The target was an antibiotic biosynthesis monooxygenase from Burkholderiales.

Target sequence: MQALVVEFRIYAPHIDAFAKAIVENARASREGEPGCRQFDVCRDPSDPSVFFLYELYDDEAAVQAHLQSPHFLQMNAATEDWVSAKTVWRRERIAP

Starting minibinder sequence: HQSYRLSAAEAQEFFQRLRRFVRRVMRRILRRNGISSLDTSNPLVRRYLRILRLIQRMQQRYYRENGFQQ

Structure prediction before any mutation:
């Protein structure tokens, strides 16, 4: 399985709108993508501008299906300018 | 000599600028046509999504060919 570990830092005026958009994107992925096994959205309890995602996909093809999905493309286009920093690591999950 | 290879950060910025340009143009077109919802039942919204998908595919191809992650 492929894990994507994502951290976002969001400009202050956009934090609440980003949270709504990323939560809806997570729901759309879990419900609409056969290859999406898990999609957690977390916030830093001490810094409301920082979000952490744990995403789990069957394989590389499932990751690419996510990145090309209508819900991802729409969310990314709406939110990309609100992001001051983004880090993504791709890892193979060898055990739960 | 010239370097044609962008760093990972430079490539991310390039594709972000390209998406920003496309978004600016398409938002104007959608607004002129009275479209405020990005409902995929609308043909203009589907065209916008197709362009965004093409850009995403180009970015992922570039990352793959250059060993980048993202």
């Amino acid at each position: 399985m492929q894990a994507l570990v994502v951290e976002f830092r969001i400009y202050a005026p956009h934090i609440d709108a980003f949270a709504k958009a990323i939560v809806e994107n997570a729901r759309a992925s879990r419900e609409g993508e056969p290859g999406c096994r898990q999609f957690d959205v977390c916030r830093d309890p001490s810094d409301p501008s920082v979000f952490f995602l744990y995403e789990l996909y069957d394989d590389e093809a499932a990751v690419q299906a996510h990145l090309q999905s209508p819900h991802f493309l729409q969310m990314n286009a709406a939110t990309e300018d609100w992001v001051s920093a983004k880090t993504v690591w791709r890892r193979e999950r060898i055990a739960p | 000599h010239q370097s044609y290879r962008l760093s990972a950060a430079e490539a991310q910025e390039f594709f972000q600028r390209l998406r920003r340009f496309v978004r600016r143009v398409m938002r104007r077109i959608l607004r002129r046509n009275g479209i405020s919802s990005l409902d995929t039942s609308n043909p203009l919204v589907r065209r916008y999504l197709r362009i965004l998908r093409l850009i995403q595919r180009m970015q992922q191809r570039y990352y793959r060919e250059n060993g980048f992650q993202q």

Every structure and binding effect described here was computed, not measured.

The first candidate, R19K/Q56L, was predicted to be strongly deleterious. In the starting binder, R19 on helix 1 formed a salt bridge with target E80, and Q56 on helix 2 lay against target L67 and L73. The variant could not be placed reliably on the target. Although lysine kept the charge and leucine seemed a match for hydrophobic neighbours, each gave up hydrogen-bonding groups that may have mattered.

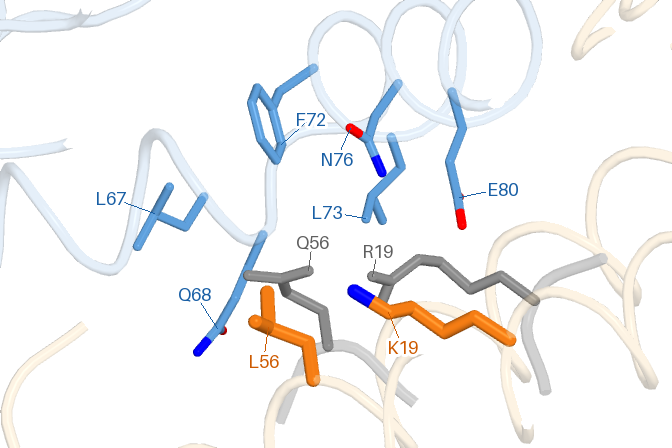
R19K/Q56L near target L67, L73 and E80, with old side chains in gray, new ones in orange and target residues in blue. Only one of the repeated predictions is pictured each time, with dashes for its possible hydrogen bonds; the discussion ignores those that don't recur across predictions.

A8Q, also made on the starting design, was predicted to be deleterious. Neither residue at this helix 1 position made lasting contact with the target. Elsewhere, binder R23 gained a salt bridge to target E80, while binder Q16 left E80 and binder R53 lost its hydrogen bond to the backbone of target Q68. These and other indirect changes did not clearly explain the result.

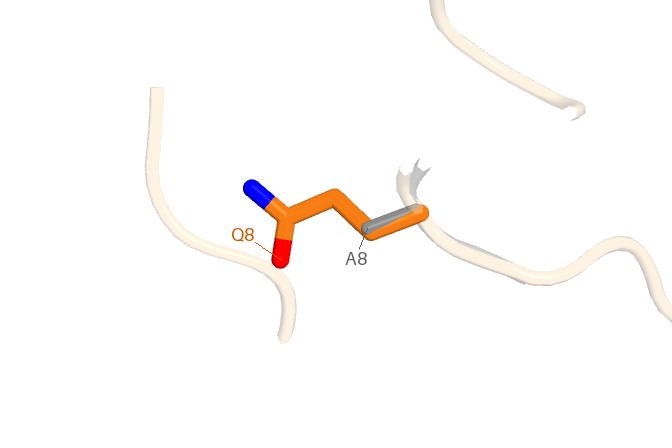
A8Q, with the old binder laid onto the new pose and no target residue close enough to draw.

For R23Q/R53D, the prediction was strongly deleterious. Binder R23 had paired with target D81 and hydrogen-bonded to the backbone of A77, while binder R53 had bonded to the backbone of target Q68 and rested against L73. No dependable binding mode remained. Removing positive charge and adding a carboxylate probably suited this acidic surface poorly, though the separate effects were unknown.

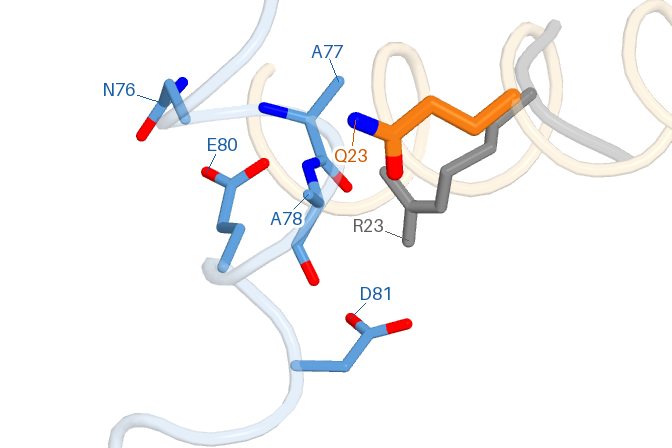
R23Q near target A77, E80 and D81, with the variant laid onto the earlier design's pose.

The single substitution Q69R was predicted to be highly deleterious. In the binder's tail, Q69 had lain against target R90 and hydrogen-bonded to its backbone. With arginine there, the binder's placement became uncertain, plausibly because like charges were brought together.

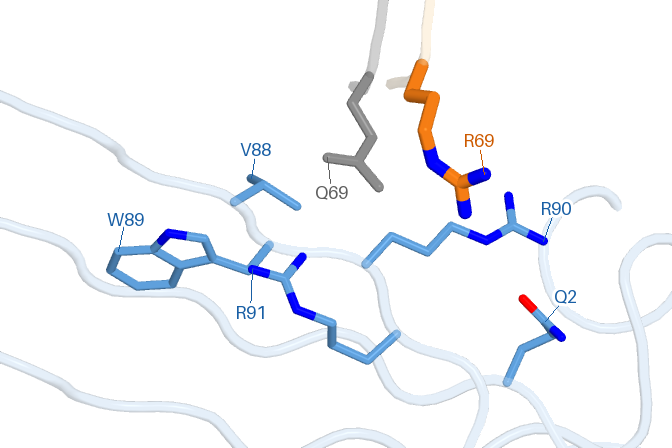
Q69R beside target V88, W89 and R90.

L38K/L54A had a strongly deleterious predicted effect. Binder L38, in the loop between the helices, had only grazed target Q74, and L54 on helix 2 had no stable partner on the target. Such sparse contacts did not explain why the variant lacked a well-defined complex, although alanine might have loosened the binder's own packing.

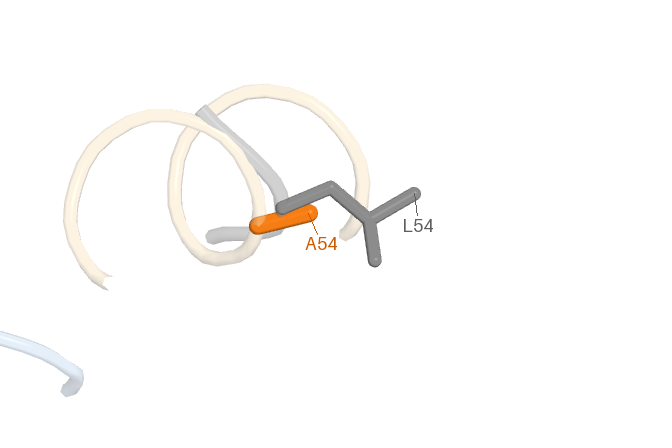
L54A, with the variant laid onto the earlier design's pose and no target residue near enough to show.

The candidate L49Y/Q70N was predicted to be deleterious. On helix 2, L49 had touched target Q74, whereas tyrosine lay against target P70 and L73. At the binder's terminus, Q70 had rested on target V88, whereas asparagine made a backbone hydrogen bond with target R90. The new contacts apparently did not repay the loss of the old ones.

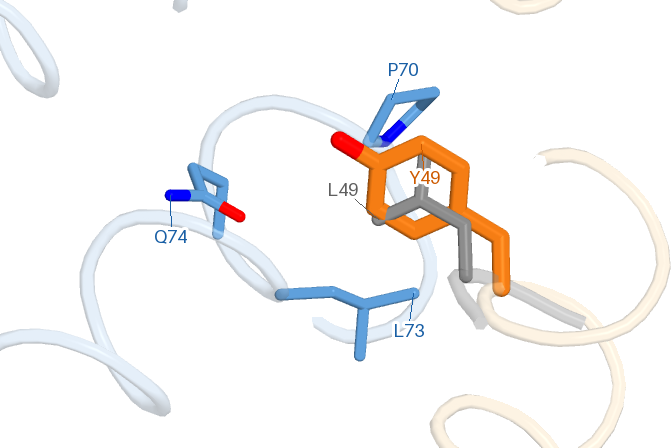
L49Y among target P70, L73 and Q74.

With L49Y/L52V, the predicted effect was severely deleterious. Binder L52, about a helical turn from L49, had made hydrophobic contact with target L73 and A77, and the variant gave no trustworthy pose. Valine is shorter than leucine and less favourable in a helix, so it may have covered this patch poorly, but it was not tested apart from the tyrosine.

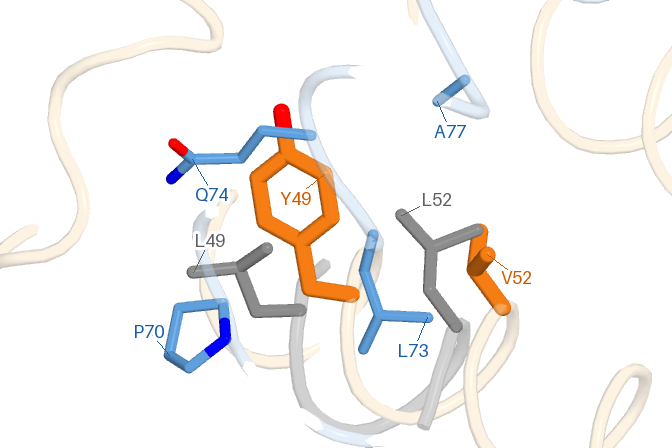
L49Y/L52V with target P70, L73, Q74 and A77.

L38Q/R57Q was predicted to be strongly deleterious. Binder R57 on helix 2 had lain along target Q68 and hydrogen-bonded to it, while L38 sat at the margin near target Q74. The variant could not be positioned with confidence. Glutamine offers neither arginine's charge and reach nor leucine's nonpolar surface, and either loss could have contributed.

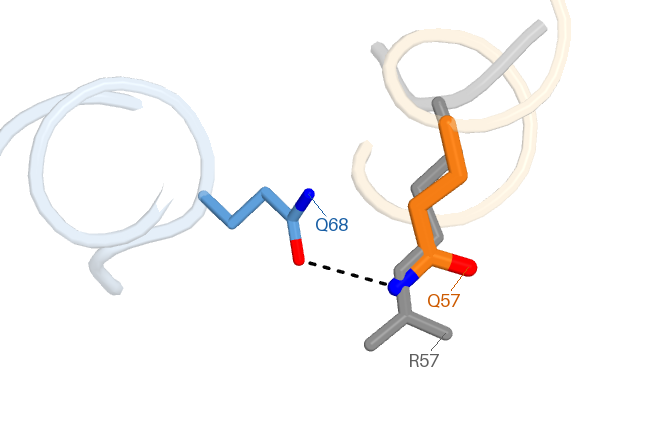
R57Q next to target Q68.

The prediction for R20N/L38V was highly deleterious. Binder R20 on helix 1 had formed a salt bridge with target D81, which a short, neutral asparagine could not reproduce, and valine shortened the loop side chain near target Q74. No reliable complex emerged. The missing ion pair was a plausible cause, though not an isolated one.

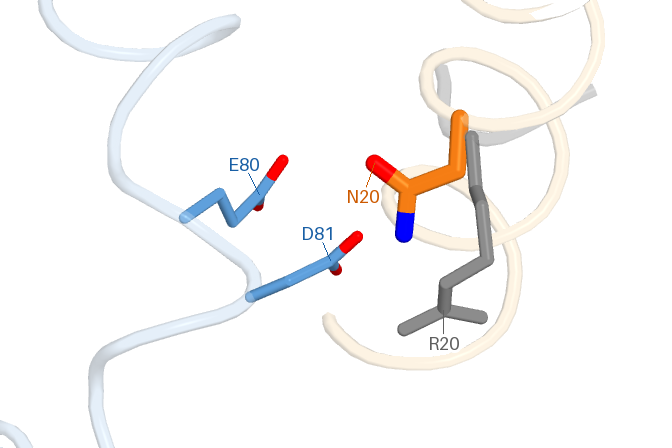
R20N near target E80 and D81, with the variant laid onto the earlier design's pose.

On its own, Q56V was predicted to be deleterious. Valine touched target L67 and Q68 where glutamine had touched L67 and L73, and the binder settled into a different position. Binder L38 and Y48 reached target A77, but binder R19 and R20 lost their salt bridges to target E80 and D81. A change on one helix thus appeared to cost the other its charge pairing. The starting design remained the best design so far.

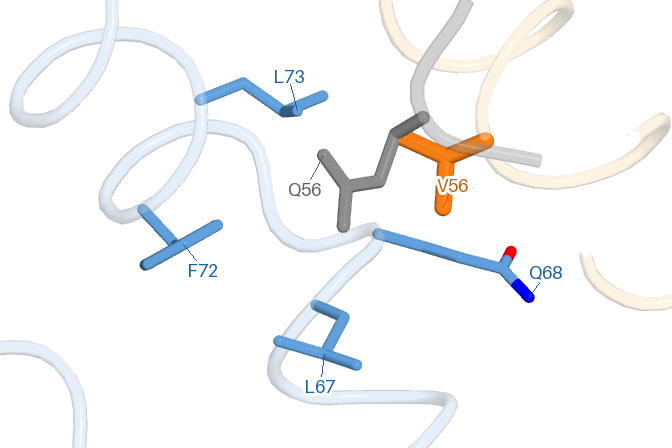
Q56V with target L67, Q68, F72 and L73.

Q16R/T40F was predicted to be beneficial. On helix 1, arginine kept the contact that Q16 had made with target E80 and added a salt bridge to target D81. In the loop, T40 had scarcely reached target Q74, whereas phenylalanine lay across target P70, H71 and Q74. Binder L38 also settled against Q74 as binder L49 left it. Better charge pairing and greater burial of nonpolar surface were both reasonable explanations, and the substitutions were carried forward together in the new best design so far.

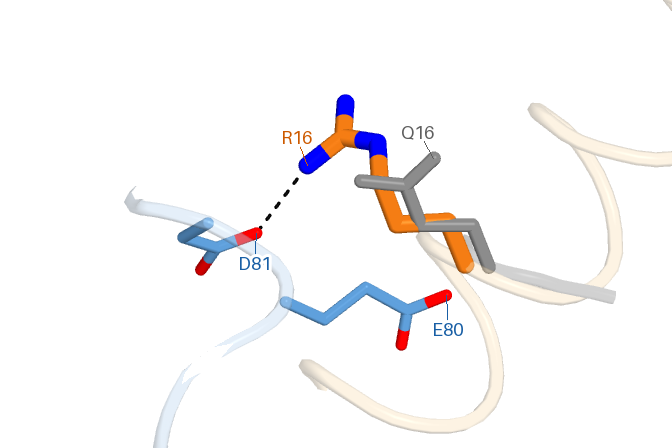
Q16R beside target E80 and D81.

Added to that design, L18M was predicted to be deleterious. Neither side chain at this helix 1 position engaged the target steadily, yet binder F40 lost touch with target H71. Altered packing within the binder may have been passed on to the loop.

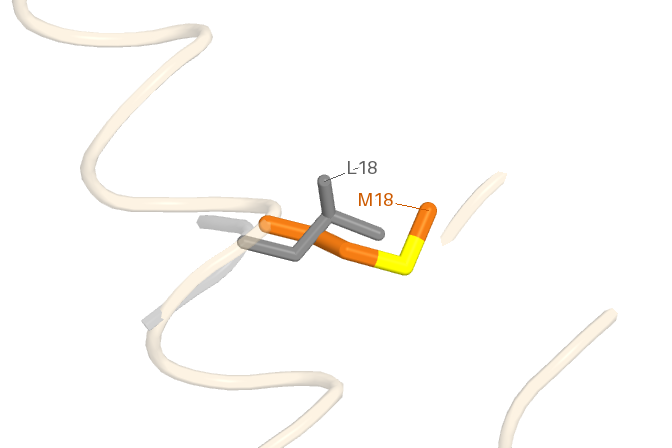
L18M, with no target residue close enough to draw.

For L38W/Q56D, the predicted effect was deleterious. Tryptophan kept the loop's contact with target Q74 and extended it to M75, but aspartate hardly reached target L73, on which Q56 had rested. Binder S37 gained a hydrogen bond to target Q74, and binder R57 lost its bond to target Q68. A short, charged side chain beside a leucine may have cost more than any gain in the loop.

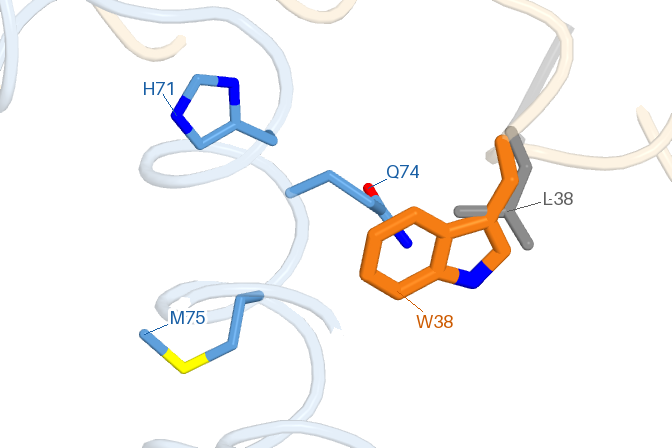
L38W near target H71, Q74 and M75.

R53A was predicted to be deleterious. A backbone hydrogen bond with target Q68 was still present, but the arginine's packing against target Q68 and L73 disappeared, and binder F40 drew away from target H71. This suggested that the long arginine side chain served as a packing surface, beyond any role of its charge.

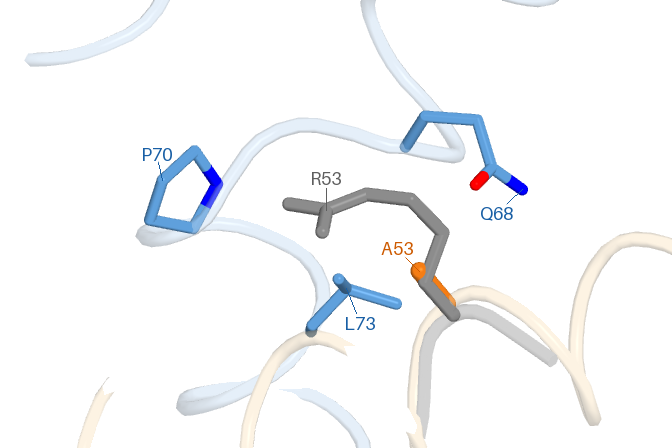
R53A with target Q68, P70 and L73.

Q56L, this time alone, had a strongly deleterious predicted effect. Where glutamine had packed against target L73, leucine only brushed L67, F72 and L73. Binder L52 also lost contact with L73, and binder R53 lost its hydrogen bond to the backbone of target Q68. Together with the valine and aspartate candidates, this suggested that the site favoured glutamine's slender shape and neutral amide despite its hydrophobic surroundings.

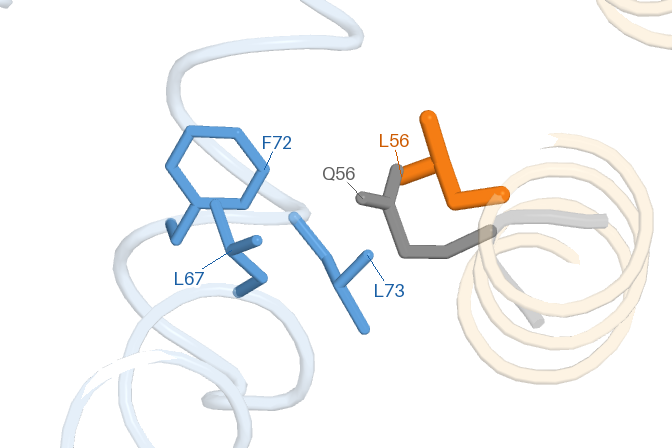
Q56L facing target L67, F72 and L73.

The combination L38I/L49Y was predicted to be deleterious. Isoleucine largely withdrew from target Q74, and tyrosine took up contact with Q74 where L49 had rested on target P70. Binder F40 lost target H71 and Q74, and binder R16 lost its salt bridge to target D81. The tyrosine may have competed with F40 for space, or isoleucine may have reshaped the loop.

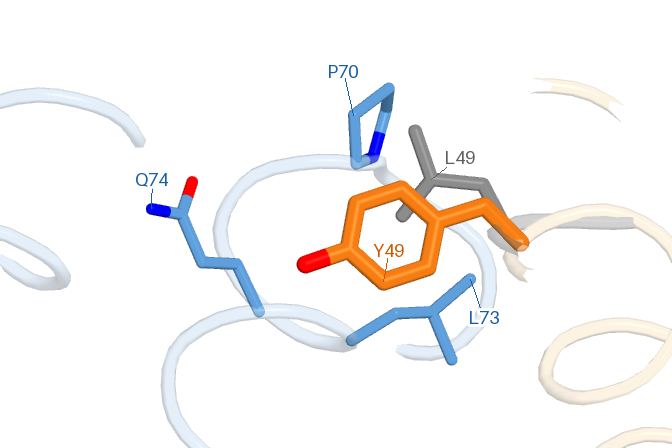
L49Y near target P70, L73 and Q74.

S37E was predicted to be strongly beneficial. Serine and glutamate alike only skimmed target Q74 from the binder's loop. Meanwhile, binder R23 gained packing against target A78 but gave up its salt bridge to D81 and its hydrogen bond to the backbone of A77. The contacts did not account for so large a gain, though glutamate may have steadied the loop of this arginine-rich binder. S37E joined Q16R/T40F in the best design so far.

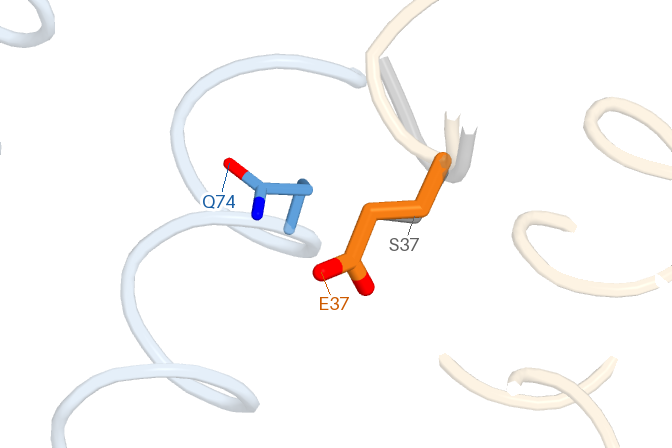
S37E near target Q74.

R5N was predicted to be neutral. Neither arginine nor asparagine at this position near the binder's N terminus held any persistent contact with the target, which was consistent with the lack of effect. The substitution was not retained.

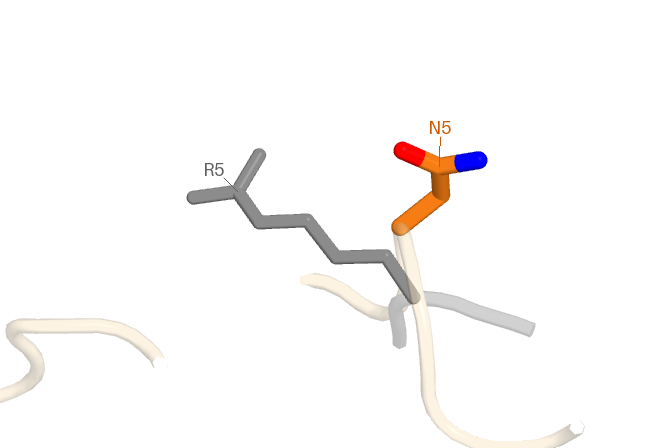
R5N, with no target residue near enough to show.

The best design overall carried Q16R/S37E/T40F, had a confidently modelled interface and was predicted to be far better than the start: HQSYRLSAAEAQEFFRRLRRFVRRVMRRILRRNGISELDFSNPLVRRYLRILRLIQRMQQRYYRENGFQQ

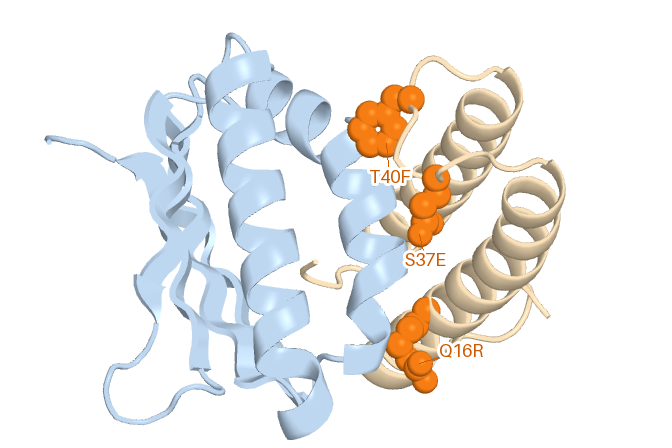
The whole final complex, with the target in pale blue, the binder in pale orange and the Q16R/S37E/T40F side chains as orange spheres.

The predictions favoured a binder that met target E80 and D81 with positive charge, supplied by arginines at positions 16, 19 and 20, while binder R23 lay over target A77 and A78. In the loop, they favoured leucine at 38 against target Q74 and an aromatic ring at 40 over target P70, H71 and Q74, although F40 was tested only together with Q16R. Glutamate at 37 gave the only gain traceable to a single substitution, despite having little contact of its own.

On helix 2, the preferred side chains were leucines at 49 and 52 for target P70, L73 and A77, a long arginine at 53 for target Q68 and L73, and neutral amides further along. In the final model, binder Q56 hydrogen-bonded to the backbone of target L67, binder Q60 to target Q64, and Q69 in the binder's tail to the backbone of target V88.

The predictions argued against branched hydrophobic residues at binder position 56, truncation at 53 and arginine at 69. Candidates that replaced other interface arginines or L38, shortened L52, or introduced Y49 or D56 also fared poorly, though these changes were seen only in pairs. Even positions away from the target, such as 8 and 18, could not be assumed free to vary.